# Mutating a minibinder against a DUF1573 domain-containing protein

The target was a DUF1573 domain-containing protein from Bacteroidota.

Target sequence: MNYKKIVFGGMLLLAAAFTSKAQVRADAPQELLQIKESHDFGAIRKGRPVTYAFSFQNTGSEPIKLENVAASCGCTTPVWSPAPIGPCQSGSITVGYNAAVEGPFEKSVTIIYNGGKTKTIYVKGMVEKPTPTLPPNSSVQLLKQSN

Starting binder sequence: SEILRKIKKKLKKLKEFLKKGPNKKQQFYSMFYVSNFHADLKEIVEENGSKKLKRLIKEAEKILEKTQEEKDPKEIIKLYIKIVEILIKIAENL

Structure prediction before any mutation:
């Protein structure tokens, strides 16, 4: 006689256990190192290097220590500080691209931090063919126009 | 000329920083300036340079292109040192 009532009560407990929806509604873990994941330089001139400073924020409760920032080629050069970045503080990683080869590019930079955690960021754009007429403000124009 | 002497002096300093710059920021900015000086000297050489200087500027350009393929930091620095050595030679013969 109690089997049907036990099974019925078990179904009510399953419905009550469905209120563990709070576990299902839990937000994804907040990222410790918050950074823009890519930068598009757009169209750039061949042979004229470009740079972008990626600002990052520590949104966690422990310090961020950058252990390494590794480029995917010698055409891409990262600069960073080894000083730890405390909670709610910001740091930066500057990435340069030498624009030596025509055409579209997408280059990765891997950030290694806090005991081997990784984050990958990208720089991209389009290196255009050089034009014969460049703006006159280069050091070359000063040489041509000087005495 | 005075401008070419200033360019040579800056290129020699960039070479020193590439070899043993005091920090990674200085090495980074040295690579950036080497690339810009290559572009600047290329304009002069393409307009007014001898055949020898035109070959040298193309040689430096090919080394810049090789940086796409190199991942080893020590080898990358060697490539940029080679570039700056060529640029110094160009500036000395302009």
């Amino acid at each position: 006689m109690n089997y049907k009532k036990i099974v019925f009560g078990g179904m009510l407990l399953l419905a009550a256990a469905f209120t563990s929806k709070a576990q299902v509604r839990a937000d994804a873990p907040q990222e410790l190192l918050q950074i823009k994941e890519s930068h598009d330089f757009g169209a750039i001139r061949k042979g004229r290097p470009v740079t972008y400073a990626f600002s990052f924020q520590n949104t966690g409760s422990e310090p961020i220590k950058l252990e390494n920032v590794a480029a995917s080629c010698g055409c891409t050069t990262p600069v960073w500080s080894p000083a730890p970045i405390g909670p709610c503080q910001s740091g930066s990683i500057t990435v340069g691209y030498n624009a030596a080869v025509e055409g579209p590019f997408e280059k990765s930079v891997t950030i290694i931090y806090n005991g081997g955690k990784t984050k990958t960021i990208y720089v991209k754009g389009m290196v255009e063919k050089p034009t014969p007429t460049l703006p006159p403000n280069s050091s070359v124009q000063l040489l041509k126009q000087s005495n | 000329s005075e401008i070419l002497r200033k360019i040579k002096k800056k290129l020699k300093k960039l070479k020193e920083f590439l070899k043993k710059g005091p920090n990674k920021k200085q090495q980074f900015y040295s690579m950036f300036y080497v690339s810009n000086f290559h572009a600047d000297l290329k304009e002069i050489v393409e307009e007014n340079g001898s055949k020898k200087l035109k070959r040298l500027i193309k040689e430096a350009e090919k080394i810049l292109e090789k940086t796409q393929e190199e991942k080893d930091p020590k080898e990358i620095i060697k490539l940029y040192i080679k570039i700056v050595e060529i640029l110094i030679k160009i500036a000395e013969n302009l």

Every structure and effect described here was predicted by computation, not measured.

## 1. L64F and I76L

Binder L64, in helix 3, grazed target N98 and A100, while I76, in helix 4, rested against target G74. The mutations were predicted to be tolerated, with no advantage, and the parent sequence stayed. F64 and L76 made much the same contacts, so these hydrophobic exchanges probably offered the target little new.

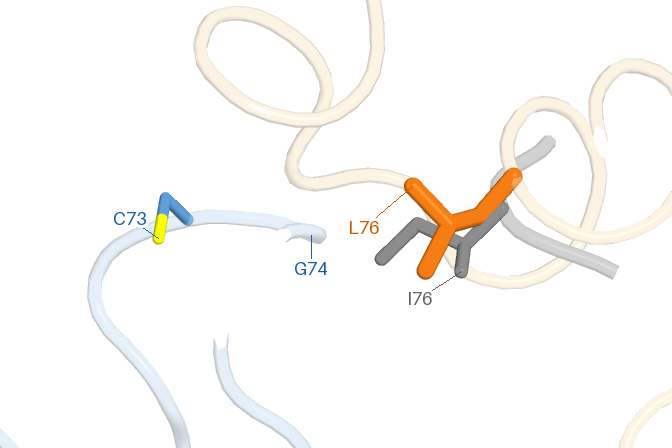
I76L beside target C73 and G74, with the old side chain gray, the new one orange and target residues blue. These views use one predicted model apiece and draw its polar contacts as dashes; the text goes by what most predictions agree on, which may be fewer bonds.

## 2. D40N and T67A

Binder D40, in helix 2, formed a salt bridge with target R48 and contacted S139 and V140. T67, in helix 3, made backbone hydrogen bonds with target G74 and C75 and also bonded to N98. The variant brought a large predicted loss and was dropped. The binder shifted, N40 retained only a hydrogen bond to R48, and A67 held only G74. Losing either the charge or threonine's hydroxyl could have been responsible.

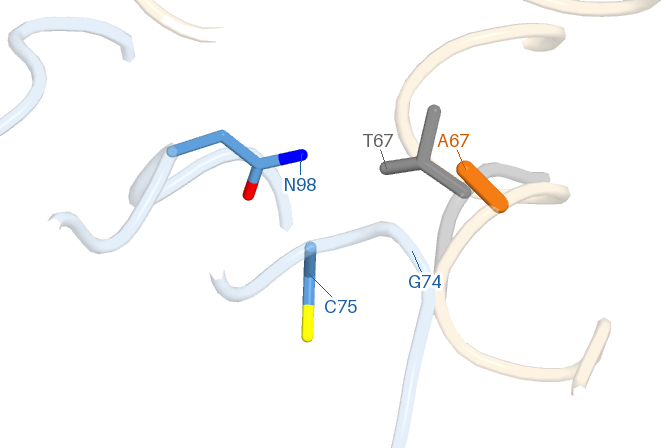
T67A with target G74, C75 and N98.

## 3. D40I and E43W

Binder D40 again gave way, along with its helix 2 neighbor E43, which lay against target L134. This variant scored level with the parent sequence and was not kept. The binder shifted, with I40 touching target S139 and W43 still on L134. The salt bridge from position 40 thus looked dispensable, turning suspicion in variant 2 toward T67A.

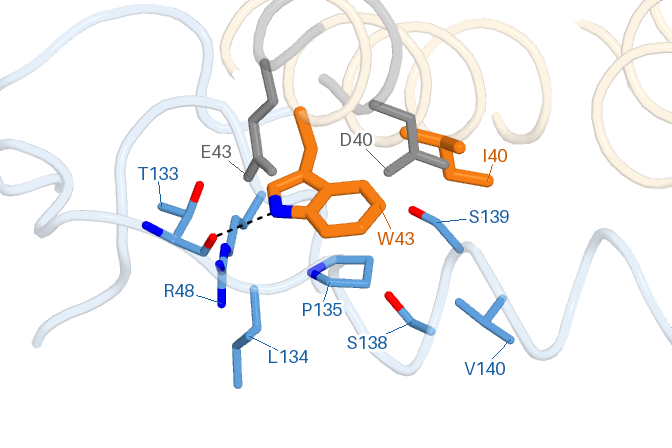
D40I and E43W near target R48, L134, S139 and V140.

## 4. S35F and D40M

Binder S35, in helix 2, sat against target P49, and D40 paired with R48. Replacing both was predicted to diminish binding sharply, so the parent sequence stood. M40 found no stable partner, while F35 reached target G47, P49, N98 and A100. The binder moved, and its T67 no longer nestled against target G74. The bulky ring may have wedged the surfaces out of register, though it was not tested alone.

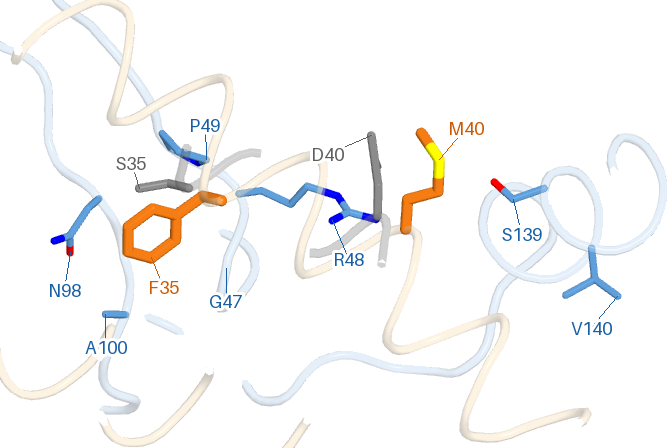
S35F and D40M among target G47, R48, P49, N98 and A100.

## 5. Y29K and F32W

In binder helix 2, Y29 had no lasting target contact, and F32 lay on target P49 and T51. The result was a predicted gain, and both mutations entered the parent sequence. W32 additionally covered target V50, and neighboring binder M31 settled against target T77, G96 and N98. The broader indole probably suited this strand surface, although K29, despite making no stable contact, may have contributed.

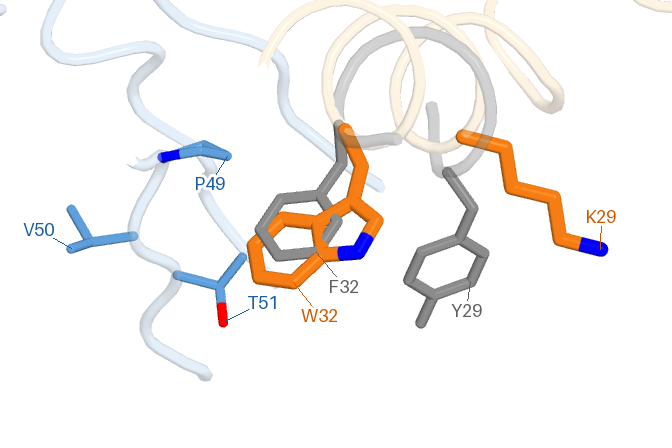
F32W and Y29K, with target P49, V50 and T51.

## 6. F28Y and K71P

Binder F28, in helix 2, contacted target T51, T77, V79 and T94, while K71, in the loop after helix 3, touched target S72. The variant scored below the parent sequence and was set aside. Y28 kept the same partners, but P71 only brushed S72 and C73. Proline may have constrained the loop unfavorably, or the tyrosine hydroxyl may have gone unsatisfied in this arrangement.

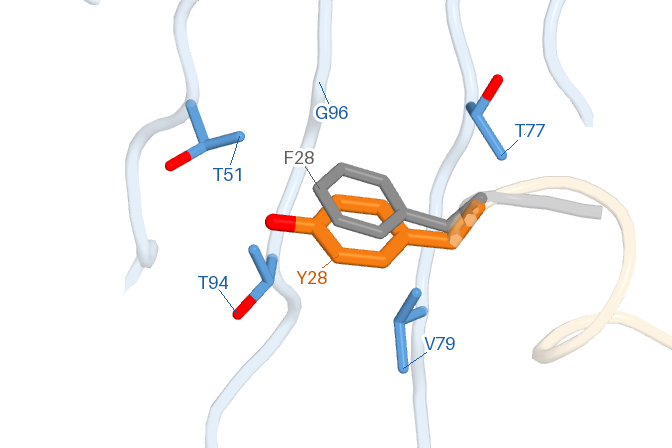
F28Y against target T51, T77, V79 and T94.

## 7. W32F and E65D

Binder W32 covered target P49, V50 and T51. E65, in helix 3, formed a salt bridge with target K46 and touched V101. These mutations were expected to hurt and were discarded. F32 lost V50 while picking up G96, and D65 kept V101 but lost the salt bridge. Both side chains had shrunk, so less ring coverage, a shorter acidic reach, or both could explain the loss.

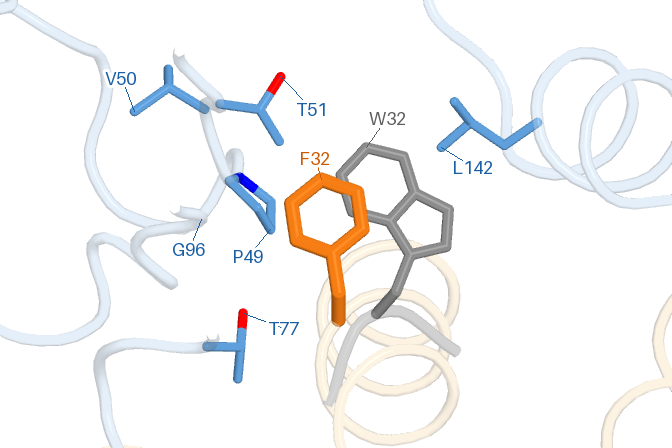
W32F beside target P49, V50, T51 and G96.

## 8. N36S and E43Y

Binder N36, in helix 2, hydrogen-bonded to target R48 and touched P49, while E43 now formed salt bridges with target R45 and R48. The prediction was essentially unchanged, and the parent sequence remained. S36 kept only P49, and Y43 skimmed P132. Polar contacts to these arginines apparently added little, perhaps because water competes well for such partners.

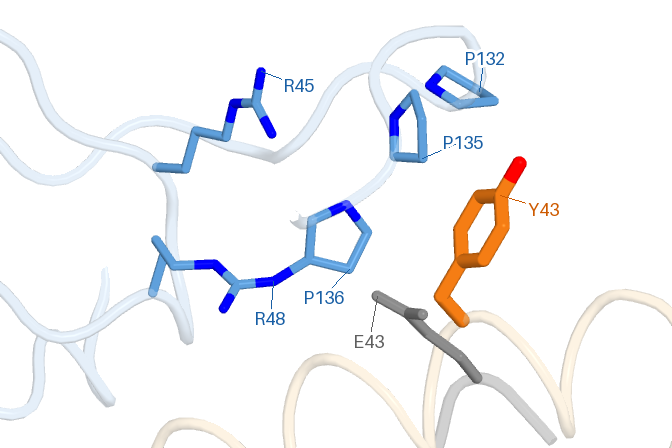
E43Y near target R45, R48 and P132.

## 9. K25S and F28Y

Binder K25, in helix 2, had no persistent contact in the parent sequence, and F28 lay across target T51, T77, V79 and T94. This pair was predicted to boost binding and was carried forward. S25 rested against target W80 and hydrogen-bonded to its backbone. Y28 took up a different site, among target A71, T77, P78 and W80, bonding to the A71 backbone, and binder K29 now met target V79. Tyrosine had made no such bond in variant 6, so the small serine may have allowed the ring to relocate, though that variant also carried P71.

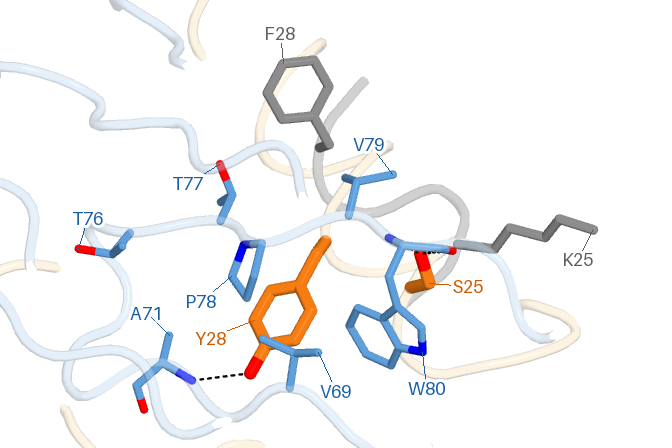
F28Y and K25S with target A71, T77, P78 and W80.

## 10. K15R and V84I

Neither binder K15, in helix 1, nor V84, in helix 4, engaged the target consistently. The variant scored about the same as the parent sequence and was not adopted. R15 and I84 were equally uninvolved, as might be expected of conservative mutations away from the interface.

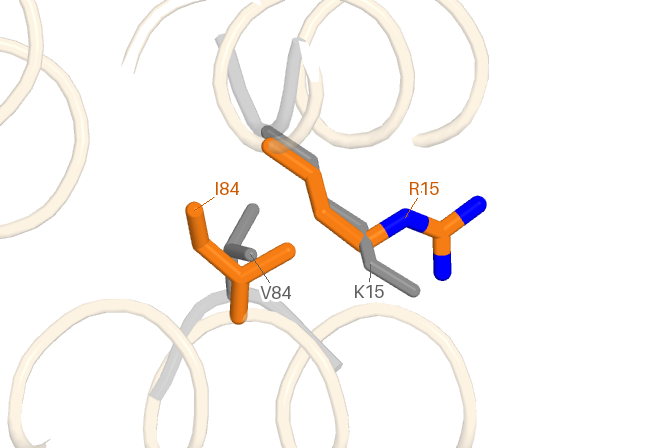
K15R and V84I, with no target residue near enough to draw.

## 11. L64Q and I76E

Binder L64 lightly touched target N98 and A100, and I76 leaned on G74. A predicted loss followed, leaving the parent sequence in place. Yet Q64 sat more closely against N98 and A100, and E76 added a hydrogen bond to the G74 backbone. The contacts therefore did not explain the result. Since hydrophobic replacements were tolerated in variant 1, the cost may have come from partly burying polar groups.

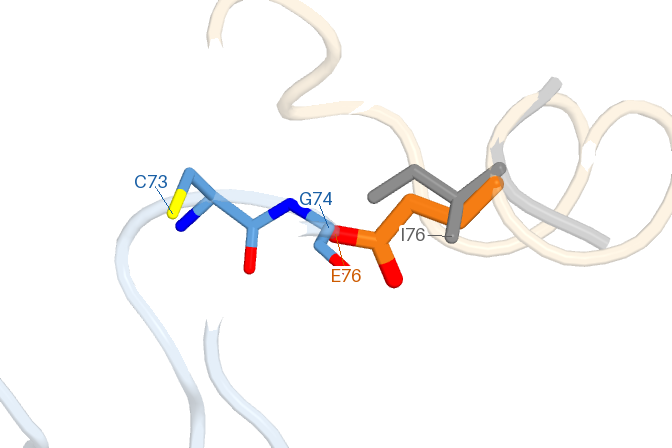
I76E next to target C73 and G74.

## 12. D40E and Y80N

Binder D40 paired with target R48, while Y80, in helix 4, hydrogen-bonded to target N98 and the G74 backbone. The mutations were predicted to be neutral and were not retained. Neither E40 nor N80 held a stable contact, but binder L64 drew closer to target N98 and A100, and binder Q68 met target C75. That rearrangement may have compensated for bonds of modest value.

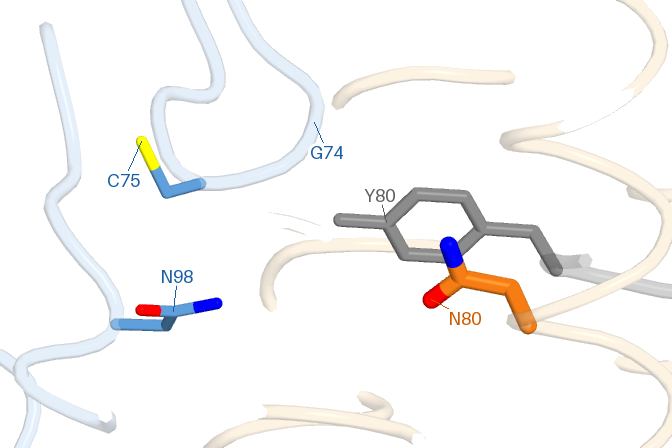
Y80N with target G74, C75 and N98.

## 13. N36Q and Y80F

Binder N36 now contacted only target P49, and Y80 bonded to G74 and N98. Mutating both was expected neither to help nor to hurt, so the parent sequence continued. Q36 just reached P49, and F80, lacking the hydroxyl, only grazed G74. As in variant 12, the hydrogen bonds from position 80 appeared optional.

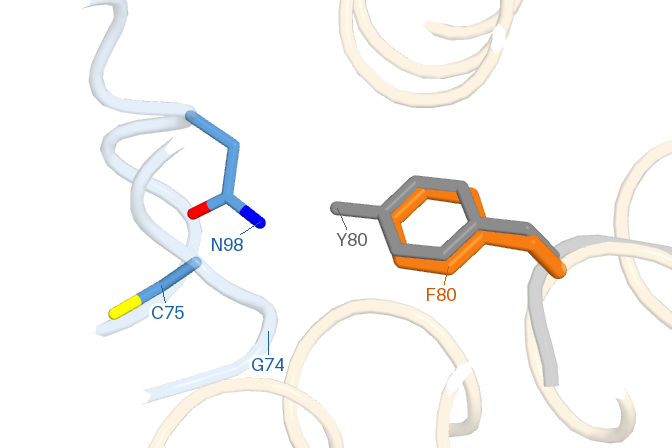
Y80F alongside target G74, C75 and N98.

## 14. E65F and T67K

Binder E65 formed a salt bridge with target K46 and touched A100 and V101, while T67 bonded to target G74, C75 and N98. The variant was predicted to be severely damaging and was rejected. F65 kept only A100, and K67 lost the hydrogen bonds, barely reaching G74 and C75. Binder Y28 also let go of target A71. A long lysine probably fitted poorly where threonine had allowed the backbones to meet, although losing the K46 salt bridge could also have mattered.

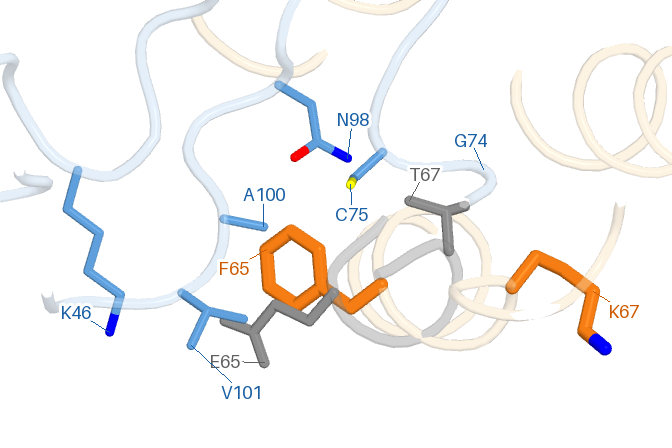
T67K and E65F near target K46, G74, C75, N98 and A100.

## 15. E43T and K71Q

Binder E43 formed a salt bridge with target R48, and K71 made only glancing contact with S72. No appreciable change was predicted, and the parent sequence was kept. T43 had no regular partner, while Q71 brushed S72 as lysine had. Neither charge seemed necessary, and the tolerance of glutamine was consistent with a proline-specific problem in variant 6.

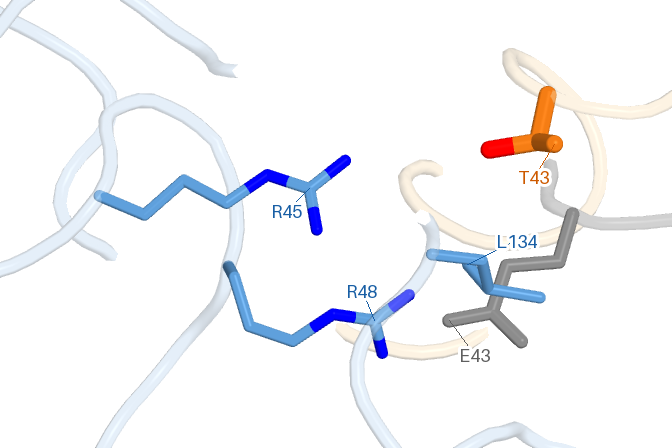
E43T near target R45, R48 and L134.

## 16. W32Y and V84I

Binder W32 spanned target P49, V50, T51 and G96, while V84 stayed clear of the target. This variant scored on a par with the parent sequence and did not replace it. Y32 preserved those contacts, and I84 again made none. With V84I already tolerated in variant 10, tyrosine appeared to be an adequate substitute for tryptophan.

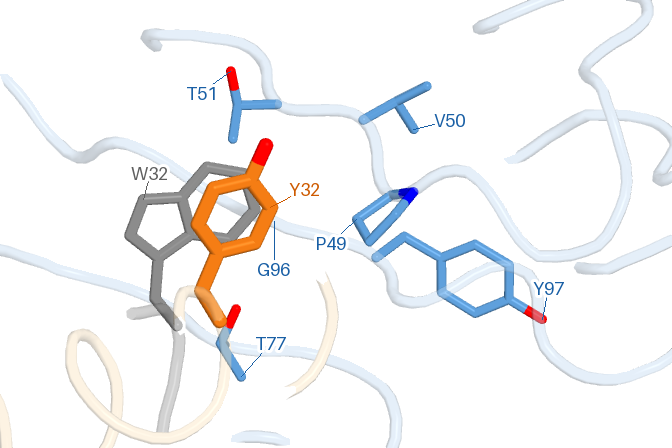
W32Y against target P49, V50, T51 and G96.

## What the target wants from a binder

The best design came from variant 9 and carried K25S, F28Y, Y29K and F32W, all in helix 2. It scored far above the starting binder, with a confidently predicted interface.

Final binder sequence: SEILRKIKKKLKKLKEFLKKGPNKSQQYKSMWYVSNFHADLKEIVEENGSKKLKRLIKEAEKILEKTQEEKDPKEIIKLYIKIVEILIKIAENL

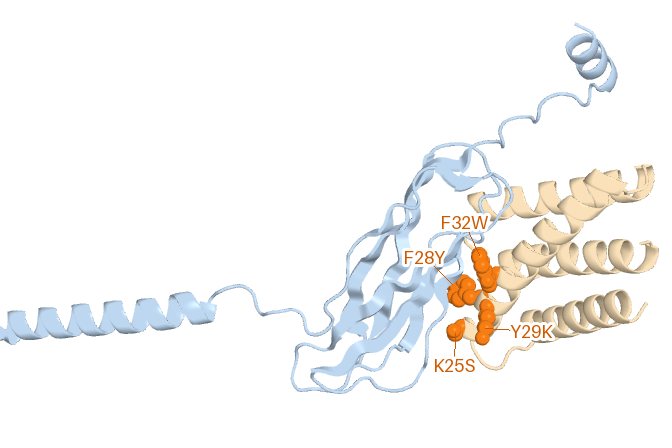
The final complex, with the target pale blue, the binder pale orange and side chains differing from the start as orange spheres.

Along binder helix 2, the predictions favor a broad aromatic at position 32, tryptophan or tyrosine, over target P49 to T51. They also favor serine at 25 together with tyrosine at 28, which bonded to the target backbone at W80 and A71, respectively. K29 lay against target V79, though its own contribution was never isolated.

In helix 3, they favor keeping T67 against the target's G74–C75 loop and N98, and E65 within reach of target K46. Every variant that altered either scored lower, though always with a second mutation. Binder positions 64 and 76 appeared best left hydrophobic, whereas 36, 40, 43 and 80 could lose their polar contacts at little predicted cost.

On the same paired evidence, the predictions argue against bulk at binder position 35, proline at 71, alanine or lysine at 67, and aspartate or phenylalanine at 65. Extra contacts alone did not guarantee a predicted gain.